# Fitting a nanobody to a Pelotomaculum endopeptidase

A helix-borne tryptophan, flanked by an isoleucine and a tyrosine, marks this site on gamma-D-glutamyl-L-diamino acid endopeptidase 1 from Pelotomaculum. Every structure and outcome here is computed, and none is measured.

Target: MLQTNPCPPGSSTYTVMAGDSLYLISEKLNVPFTLLYAANRGVDPSNLQIGQVLCIPPNPCTGNTYPLVIEEGFTLSQIGIWYGLTVEEIIAANPGVDPDNLQVGQILCLPVKKR

Starting nanobody: DVQLVESGGGLVQPGGSLRLSCAASGRDLSNGIVGWFRQAPGKEREFVVAIFGSMIMNDAVSLEGRFTISRDNAKNTVYLQINSLRPEDTAVYYCASRLRYGDEEYLREDDYDYWGQGTLVTVSS

Structure prediction before any mutation:
């Protein structure tokens, strides 16, 4: 079996241009910032280099949801505070999620709430 | 009852540095997005940089690497370090706070619930 590619399957690539930021790239390419940020670990977002190649991951979330990539130490309770959701709402939006066993790299699709 | 108070502004020479502080009461700043905006004389308020959890969200103003955001959760305070100051950085700098609702909900003034009164940075020409 061949060595793994640093980009997830289904990703495209983007070469950083002058004046780019991760935010501008996410907007230009219509890729949620959290997915772009997580797919490009080790990139310094305040100091992108011209010619640097970024992974542009696919978005598995649909409708009025926003993807969040689980990192070490995340809990549903803290995510609820960040997004203004109850733990119950998060679970309802992600059938089969185990609230006691979130995995690093797991993607949750979170309902977008209006203010 | 949430209050945000900016401090650290002042008159500086070009090439100098300032660290702005945003201290909060009534809300734990780690529980949402904290952003910095600025408004130059005669201009609209513009986004500078924001922090959410471990993510730093930059845009055109912060792209040059002259602006560094950080947070001290023990003091419930967010900082903006501005280096290599230029006359065009002259502005009132505001911090703002909100719960996160989506990835585009941090760039616009209307996306933030609470605002400080601002701190003036003047860079002599």
């Amino acid at each position: 079996m061949l060595q793994t590619n640093p980009c997830p399957p289904g990703s495209s690539t983007y070469t950083v241009m002058a004046g780019d930021s991760l935010y501008l790239i996410s907007e230009k390419l219509n890729v949620p910032f959290t997915l772009l940020y997580a797919a490009n670990r080790g990139v310094d977002p305040s100091n992108l280099q011209i010619g640097q190649v970024l992974c542009i991951p696919p978005n598995p979330c649909t409708g009025n949801t926003y993807p969040l990539v689980i990192e070490e130490g995340f809990t549903l309770s803290q995510i609820g505070i960040w997004y203004g959701l109850t733990v119950e709402e998060i679970i309802a939006a992600n059938p089969g999620v185990d609230p006691d066993n979130l995995q690093v790299g797991q993607i949750l699709c979170l309902p977008v709430k209006k203010r | 009852d949430v209050q945000l108070v900016e401090s650290g502004g002042g008159l500086v020479q070009p090439g100098g540095s300032l660290r702005l502080s945003c201290a909060a009461s009534g809300r734990d700043l780690s529980n949402g997005i904290v952003g910095w905006f600025r408004q130059a004389p005669g201009k609209e308020r513009e986004f500078v940089v924001a922090i959410f959890g471990s993510m730093i969200m930059n845009d055109a103003v912060s792209l040059e690497g002259r602006f560094t955001i950080s947070r001290d959760n023990a003091k419930n305070t967010v900082y903006l370090q501005i280096n290599s100051l230029r006359p065009e950085d002259t502005a009132v700098y505001y911090c703002a706070s909100r719960l996160r609702y989506g990835d585009e909900e941090y760039l616009r003034e209307d996306d933030y619930d609470y605002w400080g009164q601002g701190t003036l940075v003047t860079v002599s020409s």

Numbering runs sequentially along each chain. Each round mutates the reference, the best binder so far. Mutated residues belong to the binder, and their contact partners to the target.

## Round 1: F52P, I56V, R98K, Y101F

Q: Phe52 rests on target Trp82 and Tyr83, Ile56 grazes Phe33 and Tyr37, Arg98 nears Arg115, and Tyr101 brushes Tyr83. Do these mutations help or harm predicted binding?

A: They harm it. No reliable pose emerges. Losing the Phe52 ring is one plausible cause.

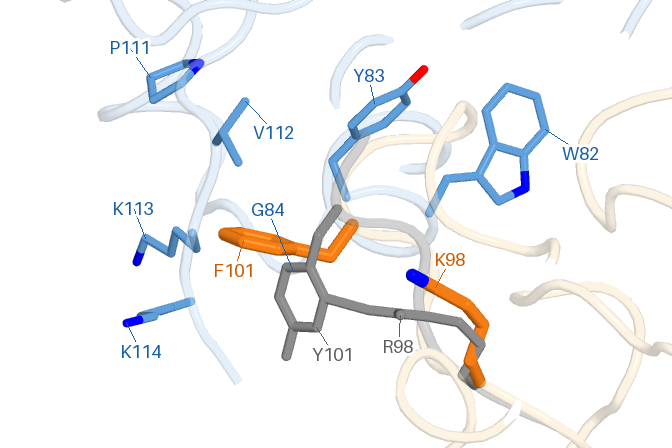
Y101F and R98K, overlaid on the earlier pose near target Tyr83 and Lys113, with old side chains gray, new ones orange and target residues blue. Here and below, any dashes link polar atoms that lie close in one sampled model; the discussion ignores those that don't recur across predictions.

## Round 2: N31L, F52T, L99T, D103L

Q: Asn31 hydrogen-bonds to target Gln78 and touches Ile81. Phe52 meets Trp82 and Tyr83, Leu99 skims Ile81 and Trp82, and Asp103 touches Tyr66. Does modelled binding weaken or strengthen?

A: It weakens, and placement is uncertain. Leucine cannot make a side-chain hydrogen bond and threonine has no ring, so either could contribute.

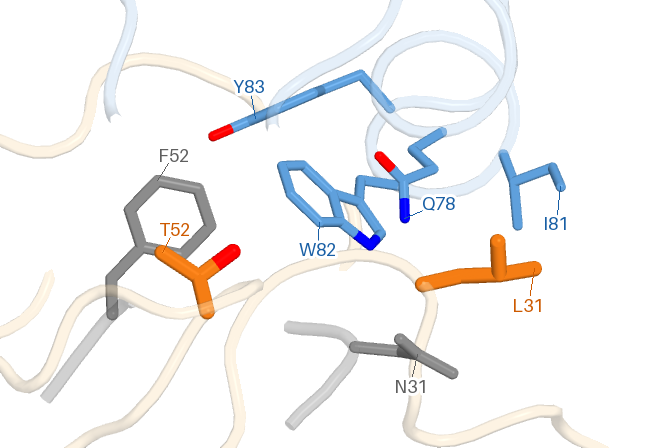
N31L and F52T near target Gln78, Ile81 and Trp82.

## Round 3: D59W

Q: Asp59, in CDR2, lies against target Tyr23. Does tryptophan strengthen or weaken the predicted complex?

A: It weakens it, leaving no dependable pose. The indole may be too bulky here.

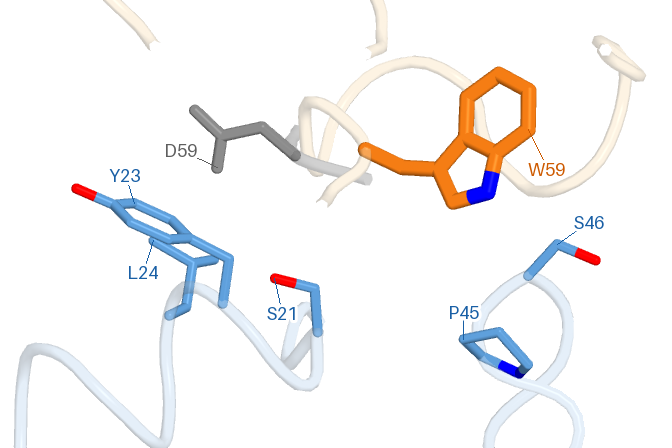
D59W, overlaid on the earlier pose near target Tyr23 and Leu24.

## Round 4: F52K, M55D, D59Y, E105W

Q: Phe52 contacts target Trp82 and Tyr83, Met55 covers Phe33, Thr34 and Tyr37, and Asp59 meets Tyr23. Glu105 has no steady partner. Is binding expected to get worse or better?

A: Worse, with no convincing placement. Putting charges against aromatic surfaces may be costly, though no mutation is tested alone.

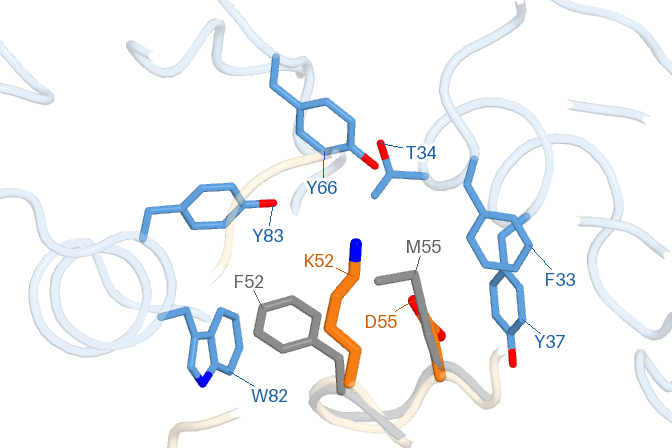
M55D and F52K, overlaid on the earlier pose near target Phe33 and Trp82.

## Round 5: D103Y

Q: Asp103, in CDR3, leans on target Tyr66. Does tyrosine help or harm predicted binding?

A: Neither, really, so the reference stays. The ring touches Val112 instead, apparently an even trade.

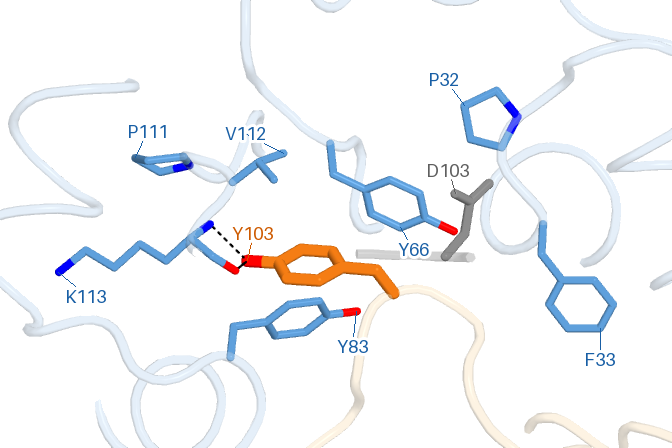
D103Y near target Tyr66 and Val112.

## Round 6: F52Y

Q: Phe52, in CDR2, nestles against target Trp82 and Tyr83. Does adding a hydroxyl weaken or strengthen computed binding?

A: It weakens it, and the pose becomes uncertain. This isolated change suggests a snug, nonpolar spot that suits phenylalanine.

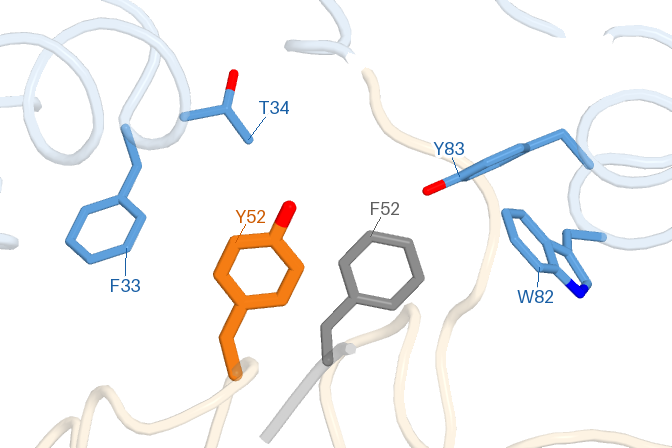
F52Y near target Trp82 and Tyr83.

## Round 7: S30W, D59Y, R98D, R100F

Q: Ser30 grazes target Trp82, Asp59 meets Tyr23, and Arg98 nears Arg115. Arg100 touches Tyr83 and shares a backbone hydrogen bond with Trp82. Does the modelled complex strengthen or weaken?

A: It weakens, without a trustworthy pose. Three new aromatic side chains may outweigh any relief of charge repulsion.

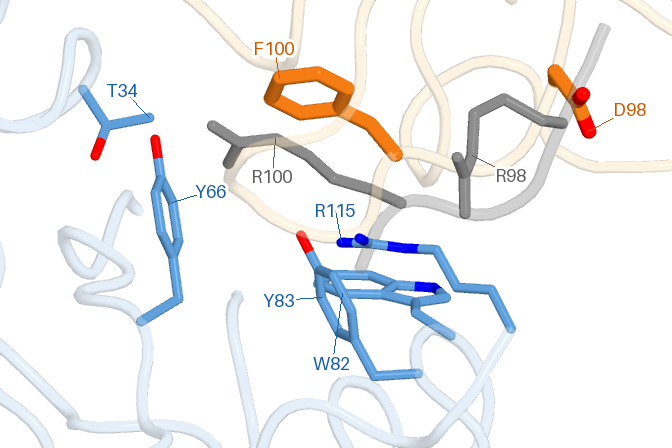
R100F and R98D near target Trp82, Tyr83 and Arg115.

## Round 8: N58L

Q: Asn58, in CDR2, only brushes the target's Pro45–Ser46 loop. Does predicted binding get worse or better with leucine?

A: Worse, and no clear pose forms. Such light contacts explain little, though the polar amide may matter.

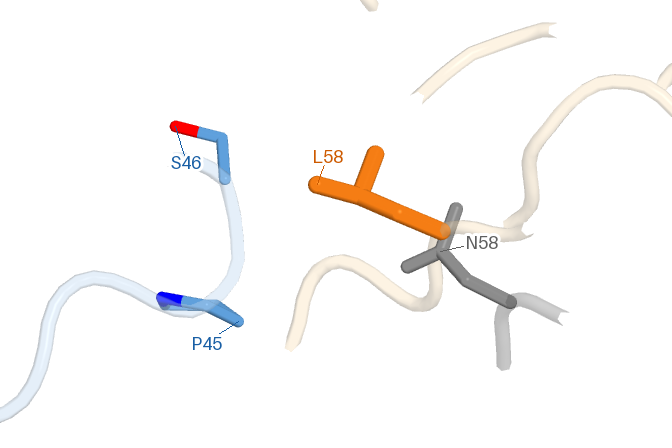
N58L near target Pro45 and Ser46.

## Round 9: G53V

Q: Gly53, in CDR2, has no lasting target contact. Does valine help or harm predicted binding?

A: It helps greatly, and this becomes the reference. Val53 packs against target Phe74 and Trp82, probably filling a hydrophobic gap. Binder Asn58 gains hydrogen bonds to target Ser21 and Ser46, while Asp103 leaves Tyr66.

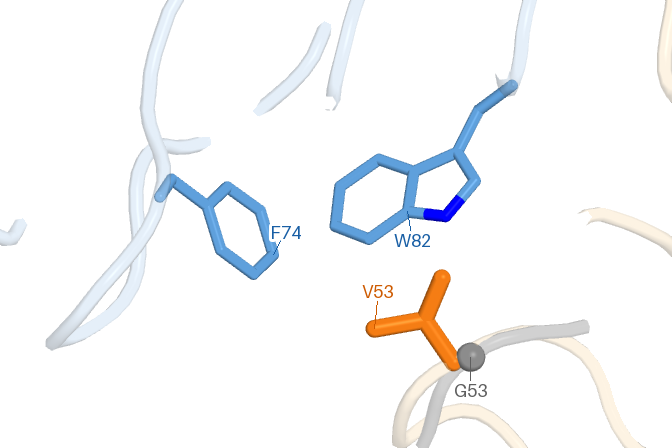
G53V near target Phe74 and Trp82.

## Round 10: N31S, S54V, I56P, D59S

Q: Asn31 hydrogen-bonds to target Gln78 and touches Ile81. Ser54 bonds to Glu71, the Ile56 backbone bonds to Tyr37, and Asp59 skims Ser21 and Leu24. Does computed binding weaken or strengthen?

A: It weakens sharply, with no reliable pose. Three hydrogen-bonding residues change together, so the blame may be shared.

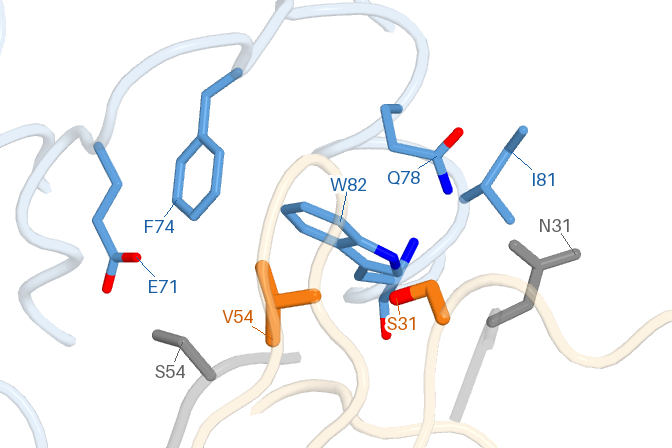
N31S and S54V, overlaid on the earlier pose near target Gln78 and Glu71.

## Round 11: G102N

Q: Gly102, in CDR3, barely reaches target Tyr66. Does asparagine strengthen or weaken the predicted complex?

A: It weakens it. Asn102 only grazes Lys113 and Arg115. Binder Arg100 and Asp110 pick up target Gly84 and Arg115 respectively, but Asn58 loses Ser46, suggesting an unfavorable shift.

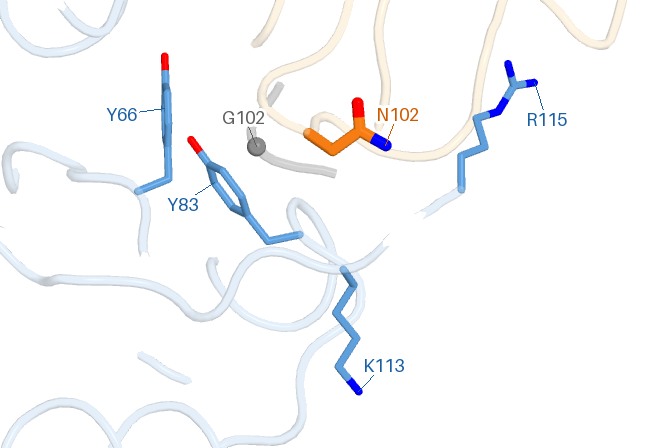
G102N near target Tyr66, Lys113 and Arg115.

## Round 12: D103E

Q: Asp103 now lacks a steady partner. Is binding expected to get worse or better with the longer glutamate?

A: Worse. Glu103 reaches target Tyr66, but binder Ile56 and Asn58 lose backbone hydrogen bonds to Tyr37 and Ser21. The gain seemingly comes at CDR2's expense.

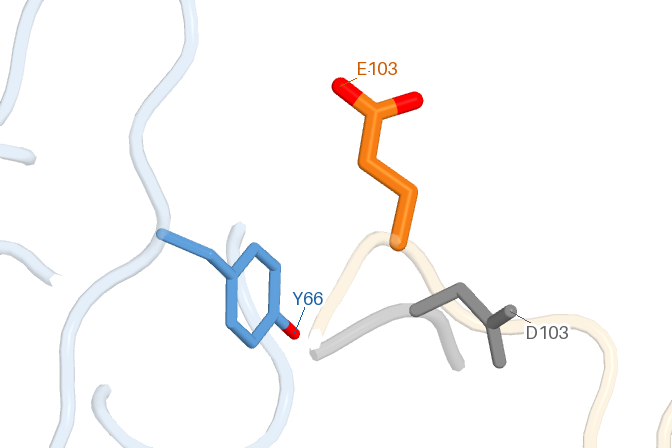
D103E near target Tyr66.

## Round 13: S30A, I56V, N58G, Y101G

Q: Ser30 brushes target Trp82, Ile56 hydrogen-bonds to Tyr37, Asn58 bonds to Ser21 and Ser46, and Tyr101 rests on Arg115. Do these smaller residues help or harm predicted binding?

A: They harm it badly. Val56 touches Pro45 and Gly101 bonds to the Trp82 backbone, but Ala30 holds nothing and Gly58 only skims Ser21 and Pro45. Binder Ser54, Leu63 and Asp111 also lose contacts. A frayed CDR2 hydrogen-bond network is a likely cause.

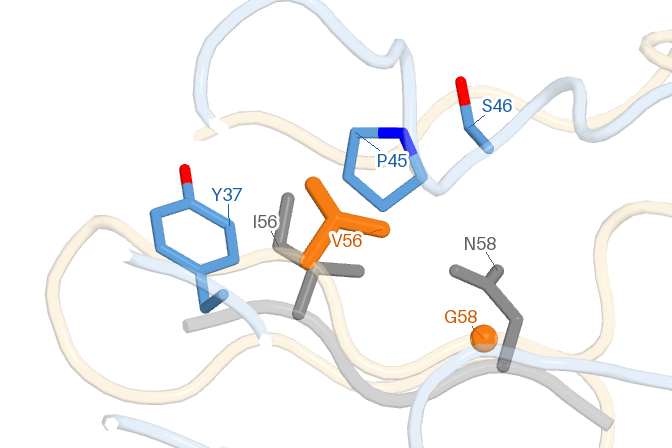
N58G and I56V near target Tyr37, Pro45 and Ser46.

## Round 14: S54G

Q: Ser54, in CDR2, hydrogen-bonds to target Glu71. Does glycine weaken or strengthen modelled binding?

A: It weakens it severely, and placement is unresolved. Both glycine and round 10's valine lack the hydroxyl, which probably anchors this loop to the carboxylate.

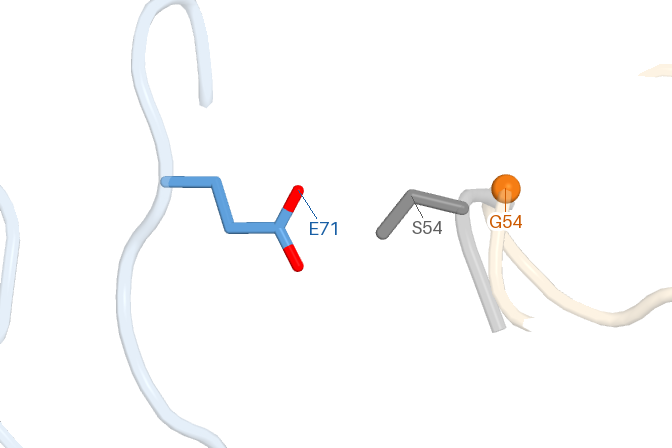
S54G, overlaid on the earlier pose near target Glu71.

## Round 15: L99D, Y101F, D103E, Y106F

Q: In CDR3, Leu99 and Asp103 have no steady partners, Tyr101 touches target Arg115, and Tyr106 meets Tyr23. Does the predicted complex strengthen or weaken?

A: It strengthens, and all four mutations enter the reference. Phe101 packs on target Thr34 and Tyr83 and shares a backbone hydrogen bond with Trp82. Glu103 lies against Pro32 and Phe33, bonding to the latter's backbone. Phe106 keeps Tyr23, Asp99 stays free, and binder Asn58 loses its bond to Ser46. Since D103E alone scores worse, the combination probably reseats the loop.

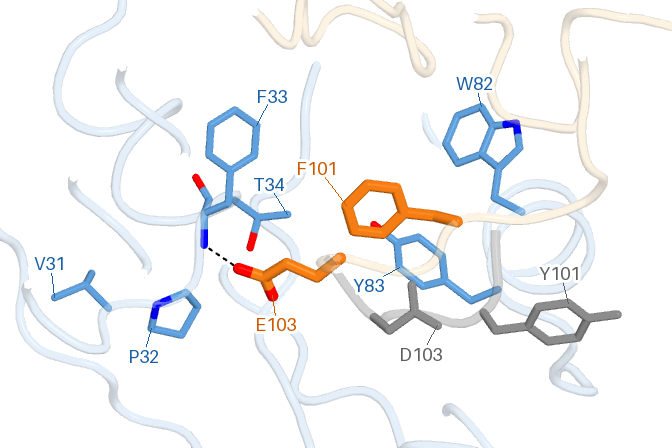
Y101F and D103E near target Phe33 and Tyr83, with the earlier binder overlaid on the variant's pose.

## Round 16: R98S, F101T, E103S, F106W

Q: Arg98 nears target Arg115, Phe101 engages Thr34, Trp82 and Tyr83, Glu103 holds Pro32 and Phe33, and Phe106 meets Tyr23. Does predicted binding get worse or better?

A: Most likely neither, so the reference stays. Ser98 removes the like-charge pairing, Thr101 keeps Trp82 and Tyr83, Ser103 touches Tyr66, and Trp106 moves to Phe33. Binder Met57 gains Tyr23, while Ser30, Asn31 and Phe52 each lose a contact. The changes appear to cancel.

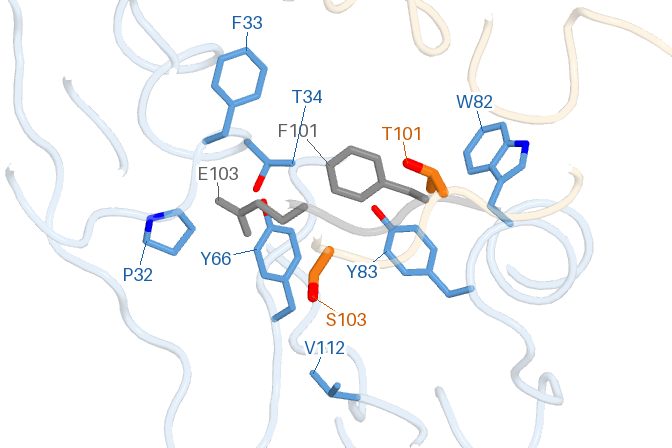
E103S and F101T near target Tyr66, Trp82 and Tyr83.

## The resulting design

The best design is round 15's, carrying G53V, L99D, Y101F, D103E and Y106F. Its predicted binding is far better than the start's, and its modelled interface is moderately confident.

Final sequence: DVQLVESGGGLVQPGGSLRLSCAASGRDLSNGIVGWFRQAPGKEREFVVAIFVSMIMNDAVSLEGRFTISRDNAKNTVYLQINSLRPEDTAVYYCASRDRFGEEEFLREDDYDYWGQGTLVTVSS

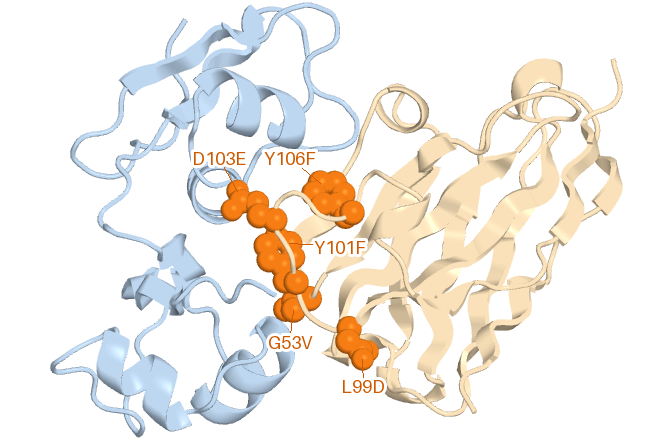
The whole final complex, with the target pale blue, the binder pale orange and side chains that differ from the start as orange spheres.

## What this target wants

The predictions favor hydrophobic packing around target Trp82, supplied by binder Phe52 and Val53, beside a Ser54 hydroxyl for Glu71. Single mutations support these three choices and favor keeping Asn58, Asp59 and Gly102.

With less direct evidence, they favor Asn31 at target Gln78 and nonpolar Met55, Ile56 and Met57 along Phe33, Tyr37 and Pro45. In CDR3, Phe101 and Glu103 reach Tyr83 and Phe33 while Phe106 and Leu107 cover Tyr23, although another CDR3 combination fares similarly.

The predictions argue against replacing Phe52, even with tyrosine, removing the hydroxyl at 54, putting large rings at 59, or introducing Glu103 alone.